Student: The target is the sulfur reduction protein DsrE from Shewanella: MKQIAVIFRTAPHRNGKAREGLEFALLAANLDQQVSLIFLDEGIFNLLAAQQPELIGNKDYIASFKAVDFYDIEPVLVAEEALAKFSLTQADLLYPASVSNAASIQQHLQSVDEVLVF

The starting minibinder is: MKTLEEFRKEQLKEAREFVESYDGPNGYVLLLKRKTGIYSVIFYDEPEPFPDLPEGSRLIDLSDPEEKKRLLEILKNQ

Tutor: Structures and binding changes here are computed, not measured, and reflect how a prediction model rates each variant's interface.

Student: What does M1A/V41A/I42T do to the binder?

Tutor: Predicted affinity decreases sharply, and the variant has no reliable placement. In the starting design, I42 on the second strand rests against the target's I7 and L109, while M1 and V41 only graze the target. A small, polar threonine may suit that greasy patch poorly, though its effect isn't isolated. The starting design remains the template, the best so far, on which each step builds.

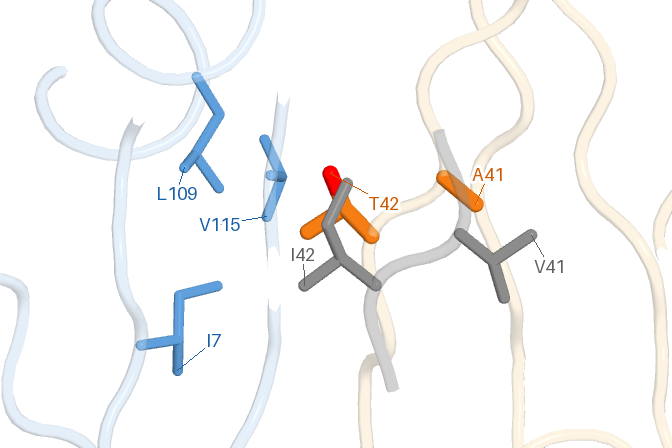
I42T and V41A are overlaid on the template's pose near target I7, L109 and V115, with old side chains gray, new ones orange and target residues blue. In every panel, a dashed line is a polar contact in that particular model; a bond that most other predictions lack is treated as absent in the text.

Student: What about F43L/D45V/P54Y?

Tutor: That gives a large predicted loss. The template's F43 hydrogen-bonds through its backbone to target R9, and its loop residues D45 and P54 lie by target D41 and Q110, respectively. Removing a negative charge near another might seem helpful, but with no dependable new pose, the cause of the loss is unclear.

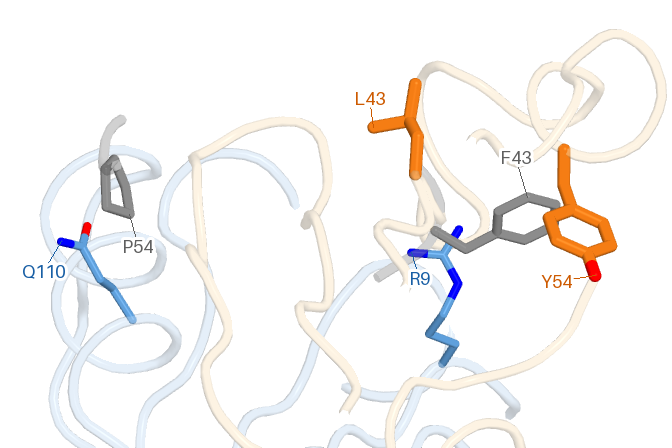
P54Y and F43L are superimposed on the template's pose beside target R9 and Q110.

Student: And E14K/R34G/E48D?

Tutor: Predicted affinity is much lower, with no trustworthy pose. E14, on the binder's first helix, forms a salt bridge with target K17, which lysine would probably repel. R34, on the first strand, hydrogen-bonds to the backbone of target L109, Q110 and V112, and glycine has no side chain to do so. Either could matter, whereas E48 hardly reaches the target.

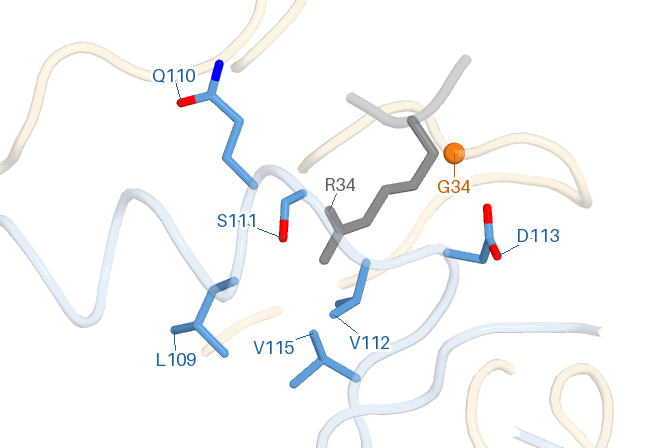
R34G is laid onto the template's pose near target L109 through D113 and V115.

Student: How does R34S/V41D/D45E fare?

Tutor: The predicted effect is strongly negative, and the binding geometry is uncertain. Serine may be too short to reach the target backbone that R34 holds. V41D puts a charge near the target's nonpolar V117, while D45E keeps one near target D41. Their shares can't be separated.

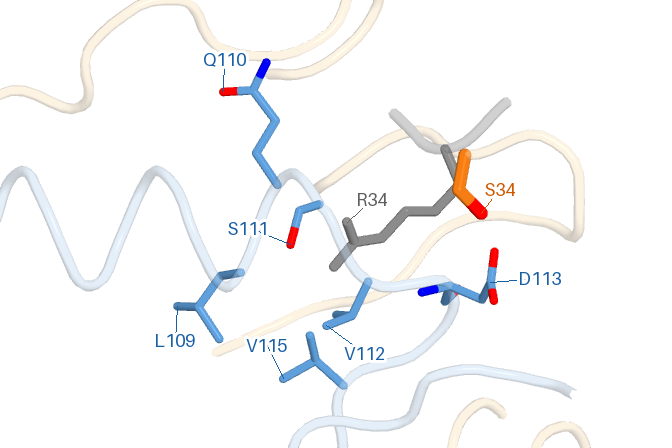
R34S is shown in the template's pose with target L109 through D113 and V115.

Student: What happens with R8H alone?

Tutor: Predicted affinity decreases. From the binder's first helix, R8 forms a salt bridge with target E114, despite the like charge of target K2 nearby. Histidine is shorter and mostly neutral, so it plausibly gives up that pairing, but the new pose is too uncertain to tell.

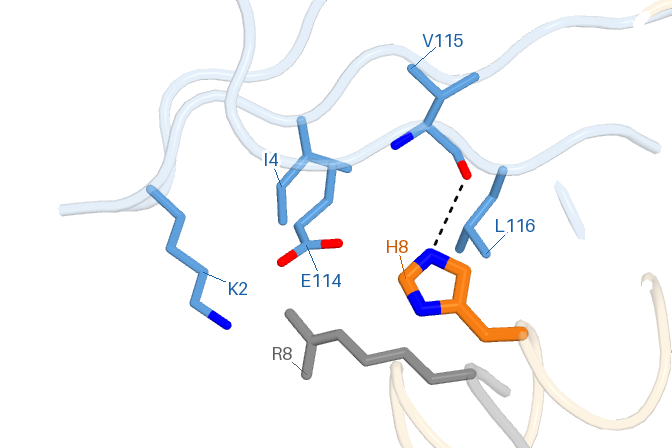
R8H appears with target K2, I4, E114, V115 and L116.

Student: And S40W?

Tutor: A large predicted loss follows. The small S40, on the binder's second strand, fits against target V115. There may be no room for tryptophan's bulky rings, although the model offers no firm pose to check.

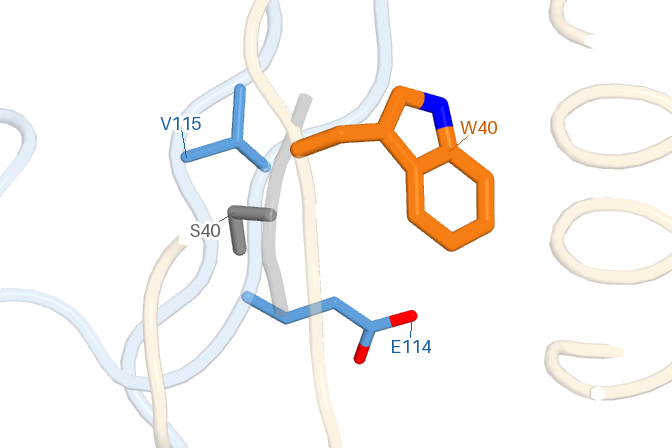
S40W is overlaid on the template's pose beside target E114 and V115.

Student: What does L32V do?

Tutor: Predicted affinity is lower, and the placement becomes unreliable. L32, on the binder's first strand, makes a hydrophobic contact with target L109. Valine is also nonpolar but shorter, and this particular template may depend on the extra reach.

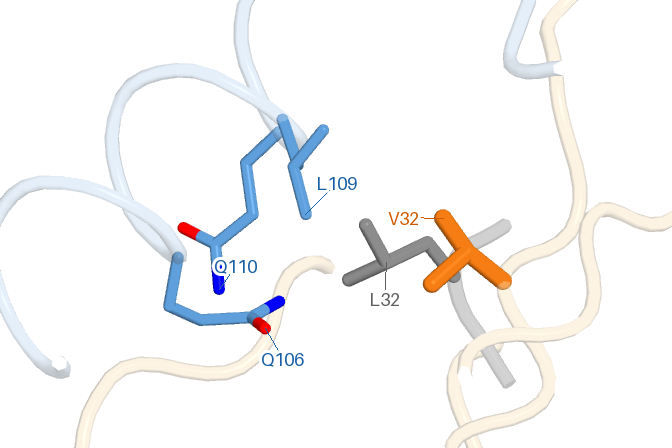
L32V is drawn with target Q106, L109 and Q110.

Student: How about R8F/I42V/P54I?

Tutor: Predicted affinity decreases steeply, with no convincing pose, so the template is still the starting design. Phenylalanine cannot replace R8's salt bridge to target E114, valine offers less surface to target I7 and L109, and P54I alters the loop beside target Q110. Any of these could contribute.

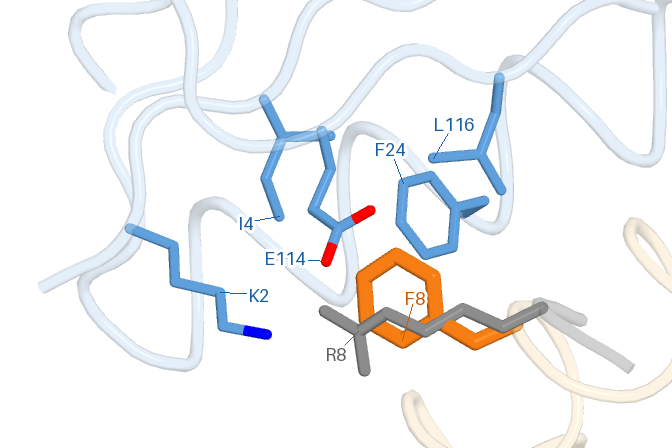
R8F is shown among target K2, I4, F24, E114 and L116.

Student: What comes of F7Y/R34N/I38K?

Tutor: Predicted affinity increases, and this becomes the template. On the first helix, Y7 keeps phenylalanine's contacts with target F24 and F118, meets L116, and adds a hydrogen bond to E20. Tyrosine seems well matched to a nonpolar patch with an acidic edge. On the second strand, where I38 had no lasting contact, K38 forms a salt bridge with target E114. N34 trades arginine's bonds for one to the backbone of target D113.

Elsewhere, binder M1 settles against target E23, F24 and L27, while binder K2 loses its salt bridge to target E20. No single mutation can take the credit.

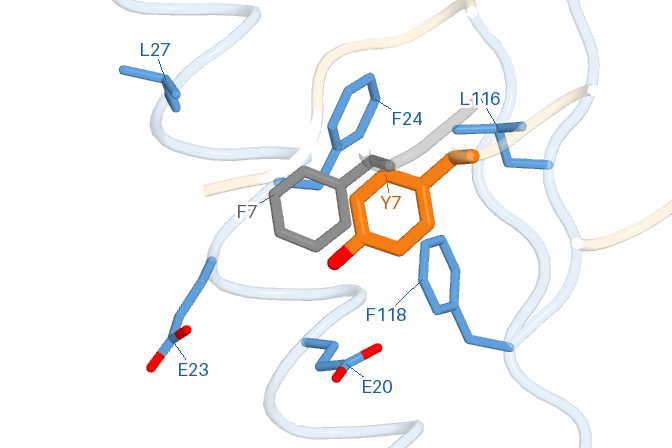
F7Y is drawn with target E20, E23, F24, L27, L116 and F118.

Student: What does K33E do on that template?

Tutor: Predicted affinity is essentially unchanged, so the mutation isn't kept. Lysine and glutamate alike only brush target Q110 from this first-strand position, which may be why reversing the charge matters little in this step.

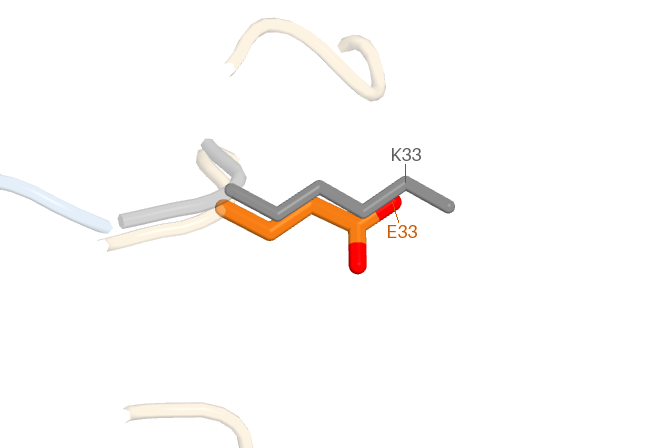
K33E is shown with no target residue close enough to draw.

Student: And Q11S/K35E/K38G?

Tutor: The predicted effect is negative. On the binder's first helix, S11 still touches target L116 but lacks glutamine's hydrogen bond to the V117 backbone. The loop residue K35 bonds to target Q3 and S111 and pairs with D113, whereas E35 has only a backbone-to-backbone bond with target Q110. G38 loses the salt bridge to target E114. That acidic stretch probably prefers the lysines, though Q11S may contribute too.

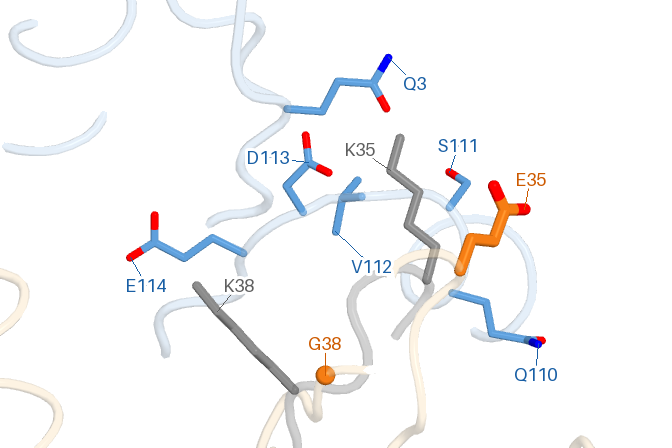
K35E and K38G appear with target Q3 and Q110 through E114.

Student: What about Y7I/L32V/K35E?

Tutor: Predicted affinity is far lower, and no reliable pose emerges. Isoleucine lacks both the ring that Y7 sets against target F24 and F118 and the hydroxyl for target E20. K35E also puts an acid where lysine paired with target D113. Both are plausible costs, while the part played by shortening L32 is unresolved.

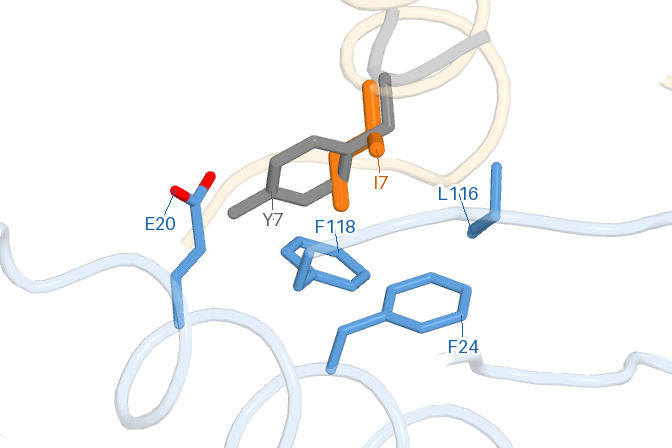
Y7I is shown beside target E20, F24, L116 and F118.

Student: What is the effect of P54K?

Tutor: It brings a large predicted gain and joins the template. The binder's loop still leans on target Q110, but now also hydrogen-bonds to it through the backbone of K54. Proline restricts the backbone and lacks an amide hydrogen, so replacing it may permit that bond. No salt bridge appears for the lysine. The earlier P54Y and P54I came with other mutations, so they don't reveal whether another residue would serve.

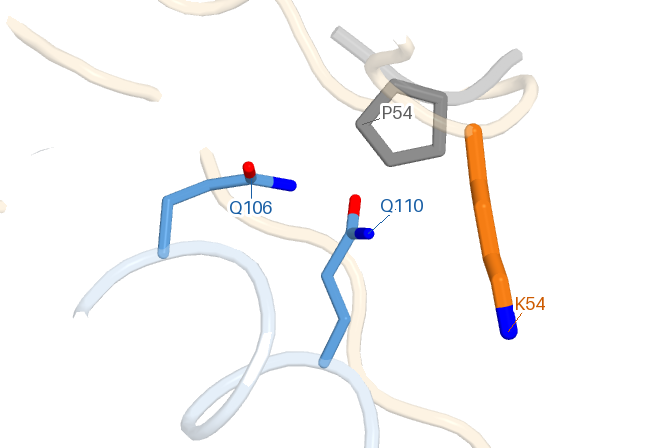
P54K is drawn with target Q106 and Q110.

Student: How does L32V fare on this template?

Tutor: The predicted effect is about neutral, and the template keeps leucine. Valine touches target L109 and Q110 just as leucine does. The same mutation gave a predicted loss in the starting design, so the contacts acquired since may make the shorter side chain tolerable.

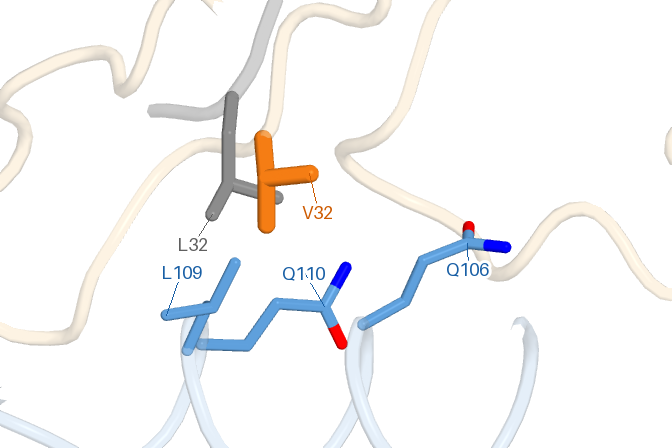
L32V appears next to target Q106, L109 and Q110.

Student: And Q11S/E48I/P51I?

Tutor: Predicted affinity decreases greatly. S11 again loses the hydrogen bond to the backbone of target V117. In the binder's loop, I48 leaves target E81 and A102, and position 51 shifts from target A103 to Q106. Binder Y7 also loses its bond to target E20, suggesting a wider rearrangement that outweighs any relief from removing an acid near E81.

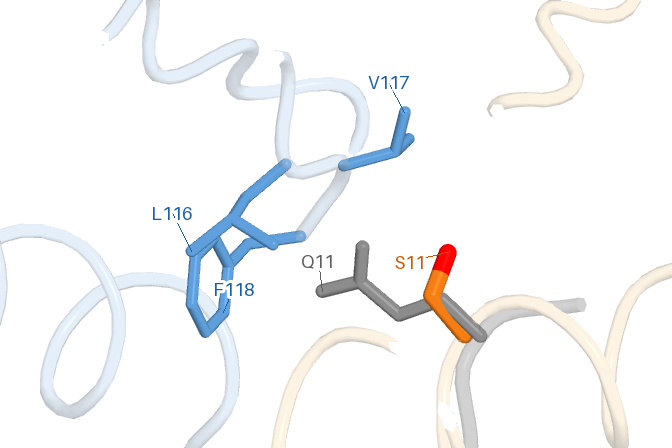
Q11S is shown with target L116, V117 and F118.

Student: What does Y7R/E48S/K54P give?

Tutor: The result is a large predicted loss. R7 forms a salt bridge with target E20 and keeps tyrosine's nonpolar neighbors, but S48 has no stable contact, and P54 lacks the backbone bond to target Q110. Restoring proline undoes a large predicted gain, making it a likely contributor, so arginine can't be judged separately.

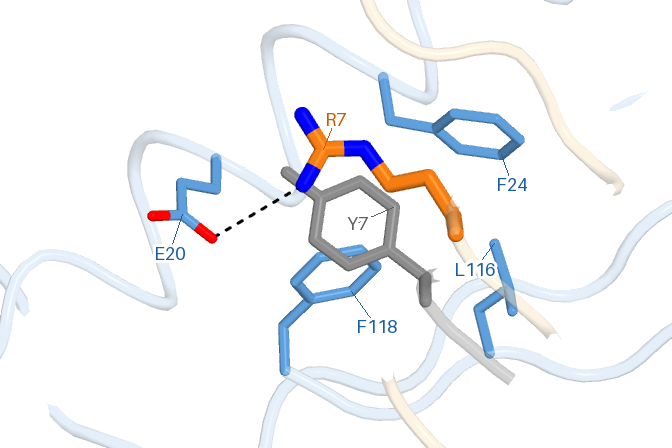
Y7R is drawn among target E20, F24, L116 and F118.

Student: What about K33E with K54 in place?

Tutor: Predicted affinity is lower, so K33 stays. Either side chain merely skims target Q110, so the direct contacts don't explain it. Farther away, binder E48 loses touch with target E81 and A102, while binder E46 gains a salt bridge to target K85. The effect may be indirect.

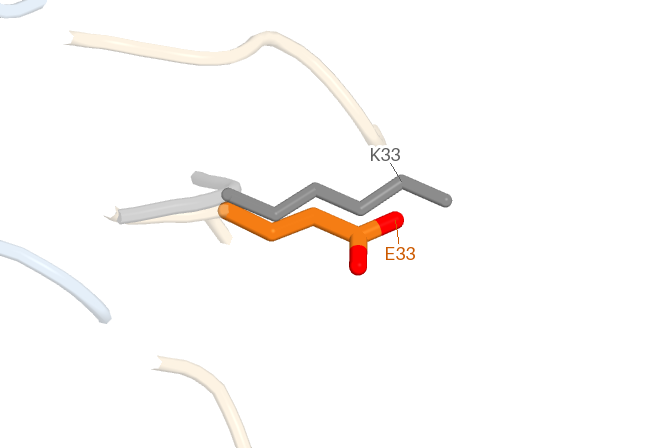
K33E appears without target residues, as none is near enough to draw.

Student: Which design comes out best overall?

Tutor: The one carrying F7Y/R34N/I38K/P54K, with a confidently modelled interface and much higher predicted affinity than the start: MKTLEEYRKEQLKEAREFVESYDGPNGYVLLLKNKTGKYSVIFYDEPEPFPDLKEGSRLIDLSDPEEKKRLLEILKNQ

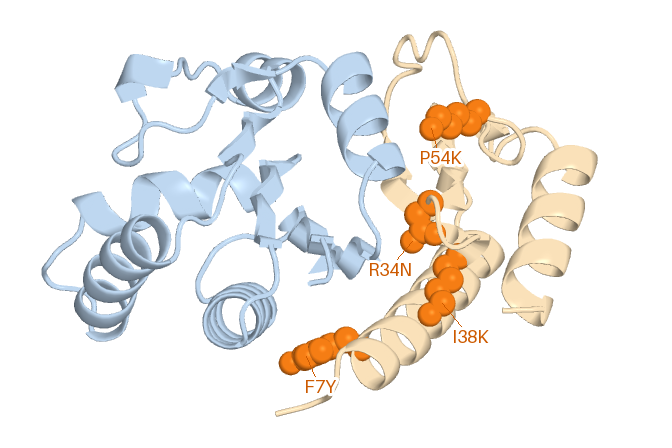
The whole final complex shows the target in pale blue and the binder in pale orange, with the side chains of F7Y/R34N/I38K/P54K as orange spheres.

Student: So what does this target want from a binder?

Tutor: On the binder's first helix, the predictions favor tyrosine at 7, covering target F24, L116 and F118 while bonding to E20, glutamine at 11 reaching the backbone of target V117, and an acid at 14 facing target K17. Near the target's acidic D113 and E114, they favor a hydrogen-bonding residue such as asparagine at 34 and lysines at 35 and 38. These preferences are inferred from combined mutations. The only isolated predicted gain is lysine for proline at 54, whose backbone then bonds to target Q110.

Along the binder's strands, they favor nonpolar side chains at 32 and 42 against target L109 and I7, and a small one at 40 against target V115. They argue against bulk at 40, histidine at 8, proline at 54 and stripping positive charge from beside the target's acids. L32V and K33E offer no predicted gain, and whether they carry a cost depends on the template.